# Mutations in a nanobody designed against a YgjP-like metallopeptidase domain

The target is a YgjP-like metallopeptidase domain-containing protein.

Target sequence: MLRLITREEFIQEIKKWSEELNVEPSTIQMREMKRKVASCSSKGRITFDKSILKMSKKERDEIIVHELLHLRYPSHGKMFKAVLNSYINK

Starting nanobody, numbered sequentially: EVQLVESGGGLVQAGGSLGLSCSASGLTVSDSIMGWYRQAPGKQREFVARILWLGTTGYADTVKGRFTISRDNAKNTVYLQMNSLKPEDTAVYYCSSLSYRYGQYWGQGTLVTVSS

Here is the predicted structure of the unmutated complex.
């Protein structure tokens, strides 16, 4: 497996998606997470597991957009899924 | 209560194919990151494949091109199609779910033995 992305590059991917989605997380963190790949708090803190740096761009994009959409849609209803699909599968 | 139940393991000759299934209850597979991991005797459990909410897949380099993860949302079931099997693929295969809400769950595992 070739891993080509740094933490700094990943932060730039998040910023680009945040601009496209017109959302602004309050804080972005990276941690070793035992039970999750990512999480979004009610106050807008988004945390990503460090393993995301080893994933493909396609996987990273879906996880980023999924977490950013929780800033606008707290549950996985029909609207959440439709919006996620529209951004990822354009 | 979340349960993941694997099936389809068995003995197969090198070069052969085998399909694994993972039936889920207590969660919806399309609302979780689903995956397959494996553990060979004397080794650590290793990632094999994952499938995300919209169906995006990822694979370990050692299985890429030979294994395919897929999902049937109506049956709440995840599959692992394994082709061109090698003796090195011998392991107990575990289905996993990684849910934003529930955390990580594992099945009991299904043994795959690939003979030369």
């Amino acid at each position: 497996m070739l891993r080509l992305i740094t933490r700094e590059e990943f932060i730039q991917e998040i910023k680009k998606w945040s601009e496209e989605l017109n959302v602004e997380p309050s804080t972005i963190q990276m941690r070793e997470m035992k039970r999750k790949v990512a999480s979004c708090s009610s106050k807008g803190r988004i945390t990503f597991d460090k393993s995301i740096l080893k994933m493909s761009k396609k996987e990273r994009d879906e996880i980023i957009v999924h977490e950013l959409l929780h800033l606008r849609y707290p549950s996985h209803g029909k609207m959440f899924k439709a919006v996620l699909n529209s951004y990822i599968n354009k | 209560e979340v349960q993941l139940v694997e099936s389809g393991g068995g003995l197969v000759q090198a070069g052969g194919s085998l399909g694994l299934s993972c039936s889920a209850s207590g969660l919806t597979v399309s609302d979780s990151i689903m995956g397959w991991y494996r553990q060979a005797p004397g080794k650590q459990r290793e990632f094999v494949a994952r499938i995300l909410w919209l169906g995006t897949t990822g694979y370990a380099d050692t299985v890429k091109g030979r294994f395919t993860i897929s999902r049937d949302n109506a049956k709440n079931t995840v599959y692992l199609q394994m082709n061109s099997l090698k003796p090195e693929d011998t392991a107990v295969y575990y289905c996993s779910s990684l849910s934003y809400r529930y955390g990580q769950y594992w099945g009991q595992g299904t043994l795959v033995t690939v003979s030369s």

All structures and binding effects described here are computed, and none has been measured.

## 1. W53N

The CDR2 mutation W53N makes predicted binding much weaker than in the starting design, which remains the template. W53 lies against target E62, I63 and H66 and has a backbone hydrogen bond to E62. With asparagine, no reliable complex is predicted, plausibly because a small polar amide cannot replace the broad indole surface.

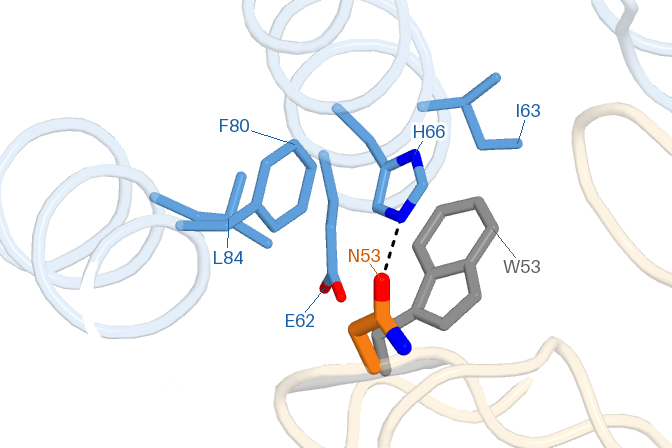
W53N near target E62, I63, H66, F80 and L84, with the old side chain gray, the new one orange and target residues blue. In every panel, a dashed line is a polar contact in that particular model; the description keeps to bonds found in a majority of the models.

## 2. W53L

Leucine at the same position, W53L, comes out far behind in the prediction. It keeps the backbone hydrogen bond to target E62 and the contact with H66, but exchanges packing against E62 and I63 for H76 and F80.

Binder S30, D31 and Q104 gain hydrogen bonds, while I33, R50 and L52 lose contact with target V37, M55 and E59, respectively. Hydrophobicity alone seems insufficient to hold the original arrangement, and the template keeps W53.

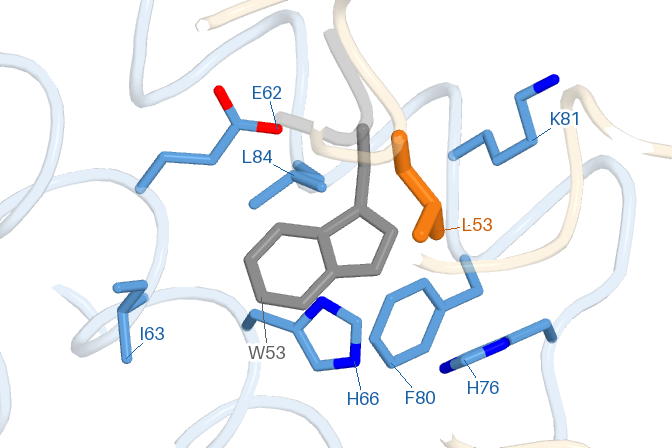
W53L with target E62, I63, H66, H76, F80, K81 and L84.

## 3. L54A

With L54A in CDR2, predicted binding is improved, and this variant becomes the template. Leucine rests against target E62, L84, N85 and I88. Alanine retains only the nonpolar partners L84 and I88 for packing, keeps the backbone hydrogen bond to E62 and adds one to N89.

Binder T56 also gains a backbone hydrogen bond to target E62. In CDR3, Y100 now meets target H66 and hydrogen bonds to E67, although binder L98 leaves target V37. The smaller side chain may let the loop settle closer to the target helices, favoring backbone bonding.

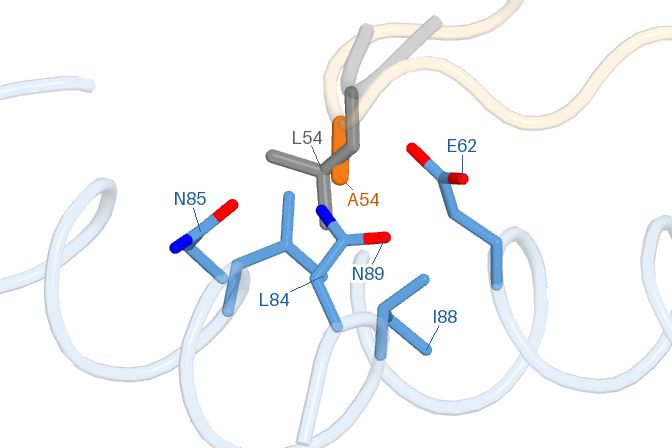
L54A with target E62, L84, N85, I88 and N89.

## 4. T57I

Predicted binding is essentially unchanged by T57I, so the template keeps threonine. Either residue at this CDR2 position only grazes target E59, leaving the added hydrophobic surface little to cover. Binder L98 regains its contact with target V37, without evident benefit.

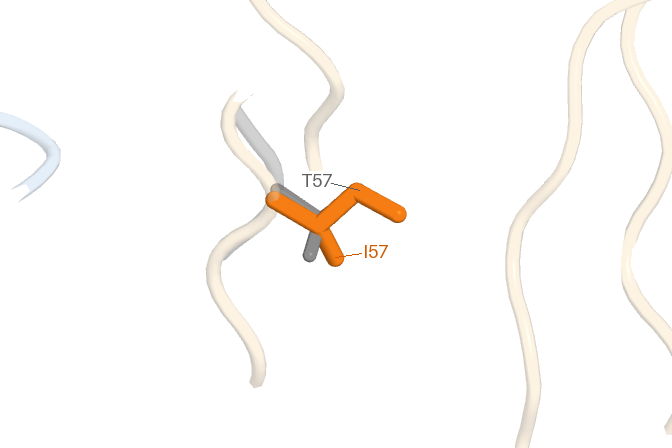
T57I, with no target residue close enough to be drawn.

## 5. Y102H

The predicted effect of Y102H in CDR3 is about neutral, and it is not adopted. Tyrosine only brushes target R35, and histidine has no persistent partner. Binder Q104 loses its backbone hydrogen bond to target R35, which suggests that these peripheral contacts contribute little.

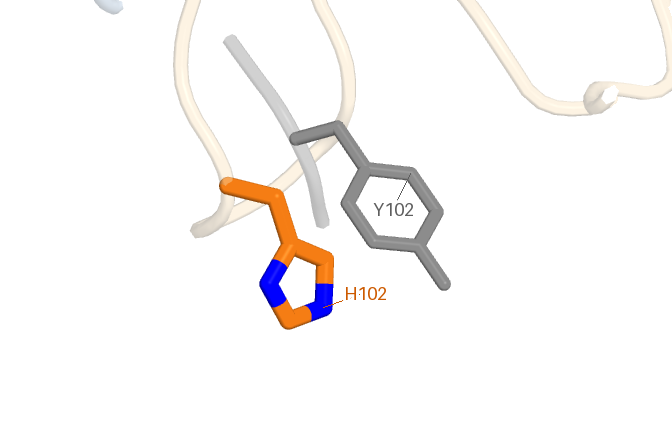
Y102H, with no target residue within drawing distance.

## 6. L52M

The CDR2 mutation L52M underperforms in silico, and leucine stays. Both side chains sit against target E59, E62 and I63, so the contacts do not explain the difference. One possibility is that branched leucine fits this helical surface with less loss of freedom than flexible methionine.

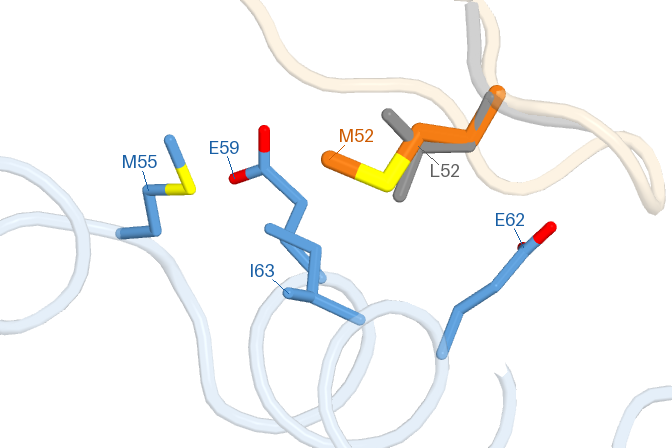
L52M with target M55, E59, E62 and I63.

## 7. A54V, Y100R, Y102R, G103I

When A54V, Y100R, Y102R and G103I are combined, predicted binding is reduced and the template stands. V54 keeps the backbone bonds and adds packing against target E62 and N85, much like the original leucine. Y100 contacts target S39, H66, E67, H70 and H76, whereas R100 here reaches only H76 and lacks the hydrogen bond to E67.

Binder R102 brings a positive charge beside target K36, binder I103 has no lasting contact, and Q104 loses its bond to target R35. Lost packing and charge repulsion are both plausible causes, but this step cannot separate them.

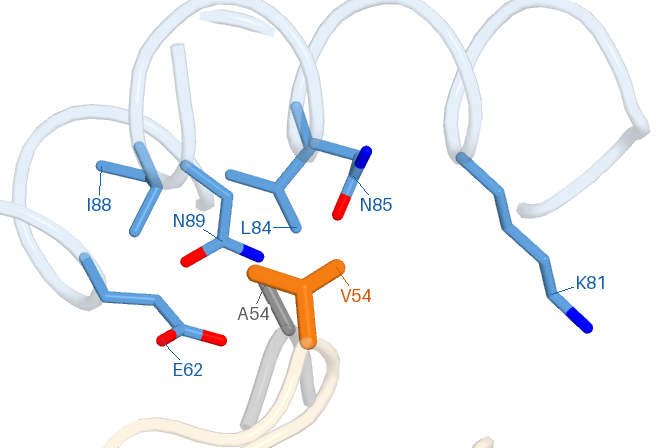
A54V with target E62, K81, L84, N85, I88 and N89.

## 8. A54N

The predicted effect of A54N is strongly negative, and alanine is retained. The variant has no dependable binding mode, so its contacts are unknown. Asparagine would put a larger, polar group where the alanine methyl meets target L84 and I88, probably a poor match for that nonpolar patch.

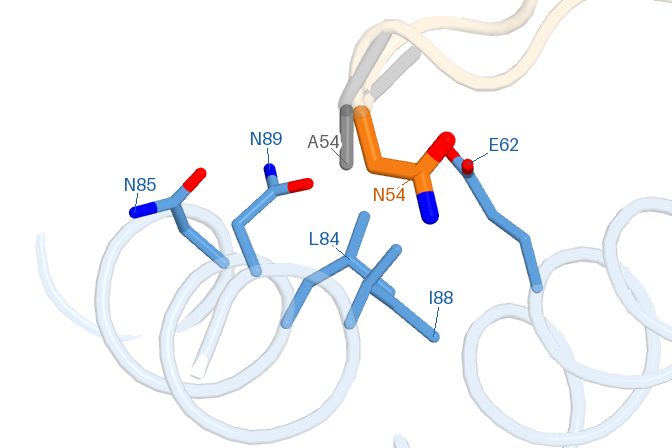
A54N laid onto the template's pose, with target E62, L84, N85, I88 and N89.

## 9. D31L, L52D, G55D, Y102I

The set D31L, L52D, G55D and Y102I falls far behind the template in the prediction and is dropped. No convincing complex emerges. D31L removes the CDR1 salt bridge to target K81, while L52D and G55D would place carboxylates near target E59 and E62. Y102I alters only a marginal contact. Charge mismatch is a reasonable explanation, though no single mutation can be blamed.

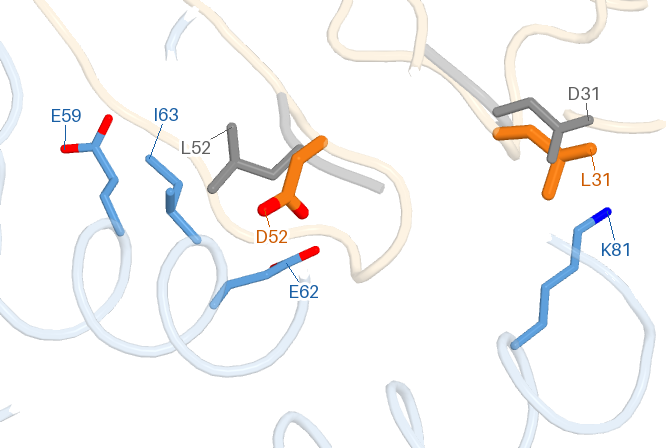
L52D and D31L laid onto the template's pose, with target E59, E62, I63 and K81.

## 10. W53F, A54L, G58R, Q104E

Predicted binding is much weaker with W53F, A54L, G58R and Q104E, and none is kept. The nanobody cannot be placed with confidence. W53F shrinks the ring that covers target I63 and H66, and A54L reverses the gain of step 3. G58R adds bulk near target E59, and Q104E changes a residue bonded to target R35. Since the starting design accommodates L54, that reversal alone is unlikely to explain the result.

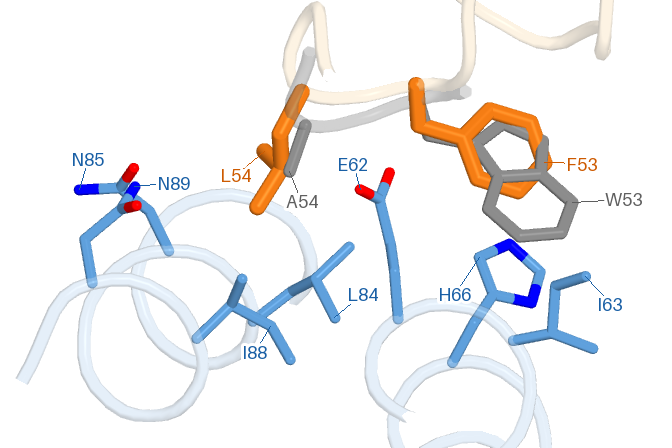
A54L and W53F with target E62, I63, H66, L84, N85, I88 and N89.

## 11. W53N

W53N, now made on the template carrying A54, again underperforms severely in silico and is discarded. As in step 1, replacing the indole that lies on target E62, I63 and H66 leaves no trustworthy bound structure. The hydrogen bonds gained with A54 apparently cannot compensate.

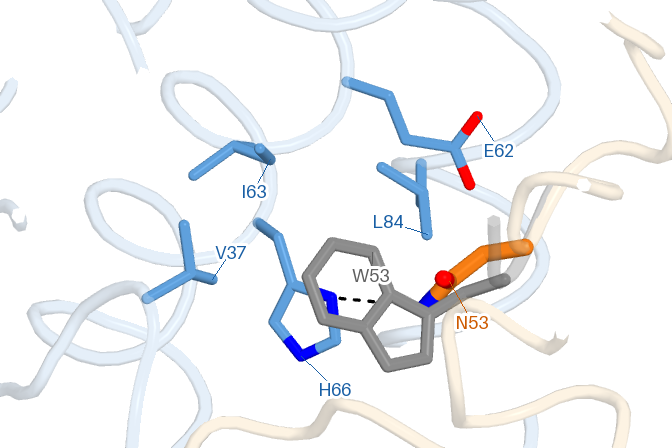
W53N with target V37, E62, I63, H66 and L84.

## 12. D31Q, R50Y, G55H, G58K

Together, D31Q, R50Y, G55H and G58K have a large negative predicted effect, leaving the template as it is. The bound arrangement becomes uncertain. The mutations remove the charges that pair binder D31 with target K81 and binder R50 with target E59, and they put large side chains on CDR2 glycines at the edge of the interface. Lost salt bridges or an altered loop shape could each contribute.

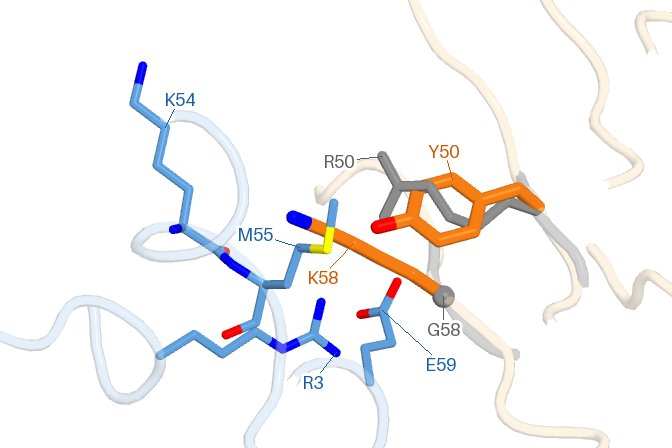
R50Y and G58K laid onto the template's pose, with target R3, K54, M55 and E59.

## 13. D31P, W53F, G58N, Y100F

Predicted binding is greatly reduced by D31P, W53F, G58N and Y100F, which are not carried forward. Without a reliable complex, the causes can only be inferred. Proline cannot form the salt bridge to target K81, F53 offers less surface than tryptophan, and F100 lacks the hydroxyl that likely bonds to target E67. G58N may also restrict the loop. Keeping positions 53 and 100 aromatic is not enough in this combination.

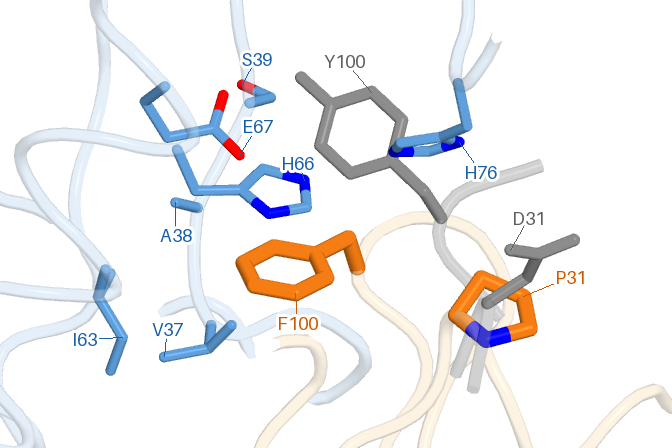
Y100F and D31P with target V37, A38, S39, I63, H66, E67 and H76.

## 14. S32A, L98E, Y100R, R101E

The variant with S32A, L98E, Y100R and R101E comes out ahead in the prediction and becomes the template. Like leucine, E98 lies against target R35 and K36, but it also contacts V37 and hydrogen bonds to its backbone. A negative charge should suit this basic loop.

R100 gives up the tyrosine's contacts with target S39 and H66 and keeps H70 and H76. It forms a salt bridge with target E67 and a hydrogen bond to the C40 backbone. Binder positions 32 and 101 have no persistent contact before or after, and Q104 loses its backbone bond to target R35.

Better charge matching may explain the gain, but no mutation is tested alone. Y100R makes no such salt bridge in step 7, so its value appears to depend on the surrounding sequence.

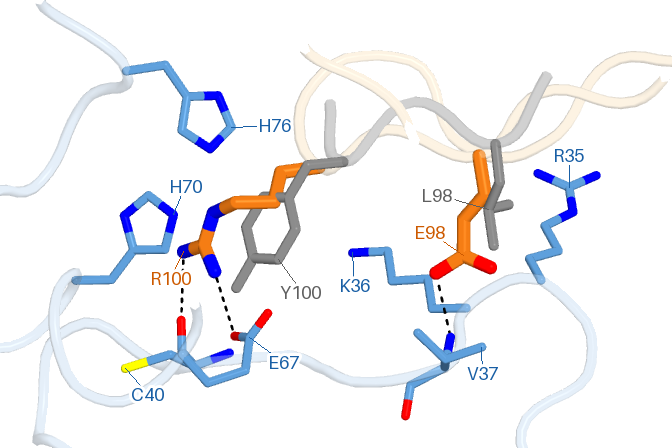
Y100R and L98E with target R35, K36, V37, C40, E67, H70 and H76.

## 15. L52N

L52N leaves predicted binding far weaker than in the new template, which keeps leucine. No well-defined complex is obtained. Asparagine is close to leucine in size but polar, suggesting that this position needs nonpolar surface against target I63 and the aliphatic parts of E59 and E62. The smaller loss with methionine in step 6 fits that reading.

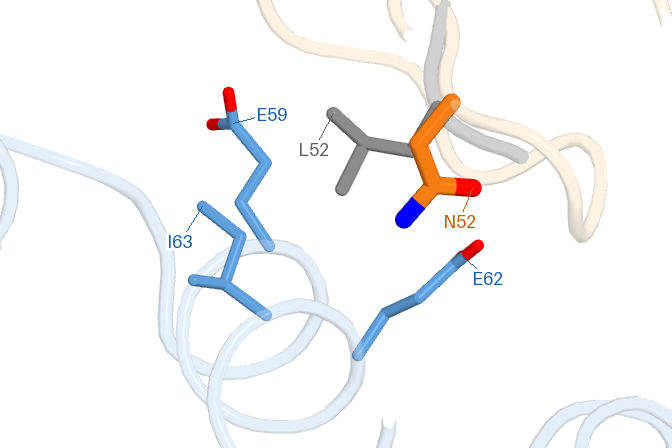
L52N laid onto the template's pose, with target E59, E62 and I63.

## 16. T57R

T57R comes out about level in the prediction and is not adopted. Like threonine, arginine makes only glancing contact with target E59, and no salt bridge forms despite the opposite charges. Together with step 4, this suggests that side chain 57 has little role in the interface.

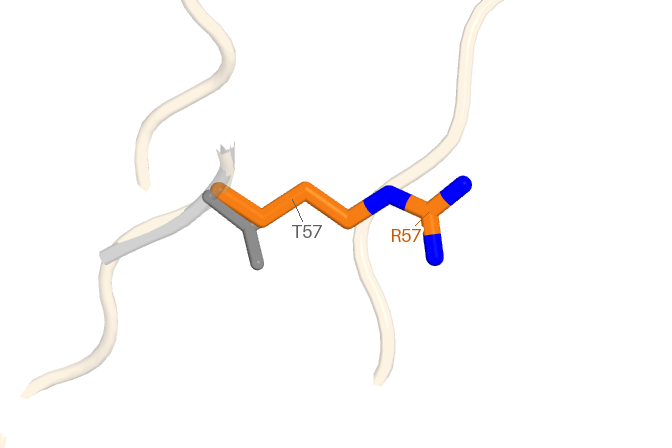
T57R, with no target residue near enough to be shown.

## 17. R50Y, L52K, W53T, Q104Y

Combining R50Y, L52K, W53T and Q104Y underperforms by a wide margin in silico, so the template is retained. The variant finds no credible placement. The CDR2 mutations remove the salt bridge to target E59 and replace the hydrophobic side chains covering target I63, while Q104Y changes a contact with target R35. Any attraction between binder K52 and the nearby target glutamates seems too small to offset the combined changes.

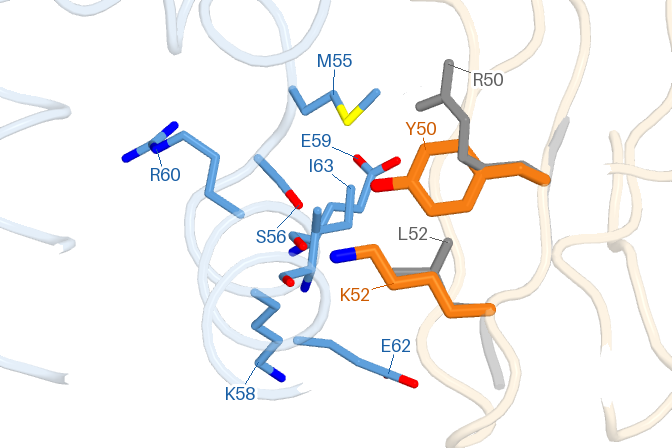
R50Y and L52K laid onto the template's pose, with target M55, S56, K58, E59, R60, E62 and I63.

## 18. S30I, L52F, A54D, T56Y

For S30I, L52F, A54D and T56Y, the predicted effect is sharply negative, and all are set aside. The new contacts cannot be assigned reliably. D54 would put a charge beside target L84 and I88 and near acidic E62. F52 and Y56 may crowd the helix where T56 contacts target K58 and E59 and hydrogen bonds to E62. Binder S30 only skims target K81, but the individual effects remain unresolved.

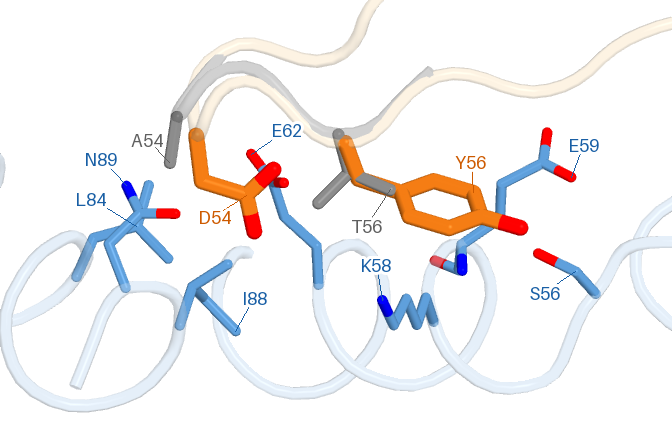
T56Y and A54D laid onto the template's pose, with target S56, K58, E59, E62, L84, I88 and N89.

## 19. S30Q, W53V, T56Y, E98S

With S30Q, W53V, T56Y and E98S, predicted binding is much reduced, and the template is unchanged. Again the complex is poorly defined. Steps 1, 2 and 11 suggest that losing W53 could be sufficient. However, T56Y may also disturb bonding to target E62, and E98S removes the negative charge beside target R35 and K36. S30Q affects only a peripheral contact.

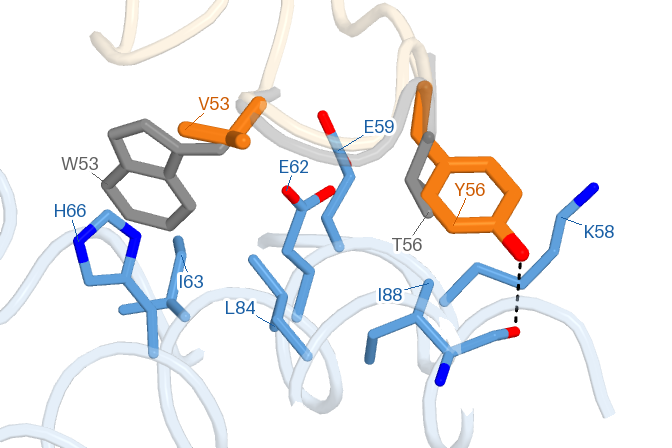
T56Y and W53V with target K58, E59, E62, I63, H66, L84 and I88.

## Final design and target preferences

The best design is the template from step 14, carrying S32A, L54A, L98E, Y100R and R101E. Its predicted binding is much stronger than that of the starting nanobody, and its interface is modelled with confidence.

Final sequence: EVQLVESGGGLVQAGGSLGLSCSASGLTVSDAIMGWYRQAPGKQREFVARILWAGTTGYADTVKGRFTISRDNAKNTVYLQMNSLKPEDTAVYYCSSESREYGQYWGQGTLVTVSS

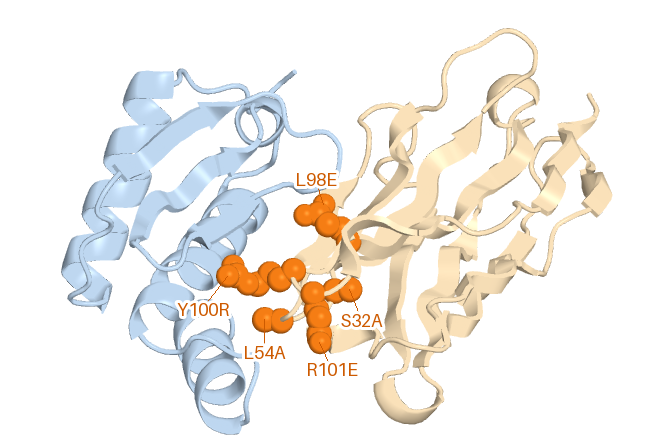
The final complex, with the target pale blue, the binder pale orange and side chains that differ from the start as orange spheres.

The predictions favor a closely fitted hydrophobic CDR2 against the target helix bearing E59, E62, I63 and H66. Binder L52 and W53 outperform every single replacement tested. At position 54, small nonpolar alanine is preferred to leucine or asparagine against target L84 and I88. Around this core, binder D31 and R50 form salt bridges with target K81 and E59, and binder T56 hydrogen bonds to target E62. These appear worth keeping, although they are mutated only in combinations.

In CDR3, the predictions favor complementary charges, with E98 beside target R35 and K36 and R100 reaching target E67, as part of a set that includes binder A32 and E101. The single mutations at binder positions 57 and 102 offer no predicted gain. The predictions argue against shrinking W53, making position 52 or 54 polar and, more tentatively, adding bulk at positions 55, 56 and 58 or placing like charges beside the target's acidic helix or basic loop.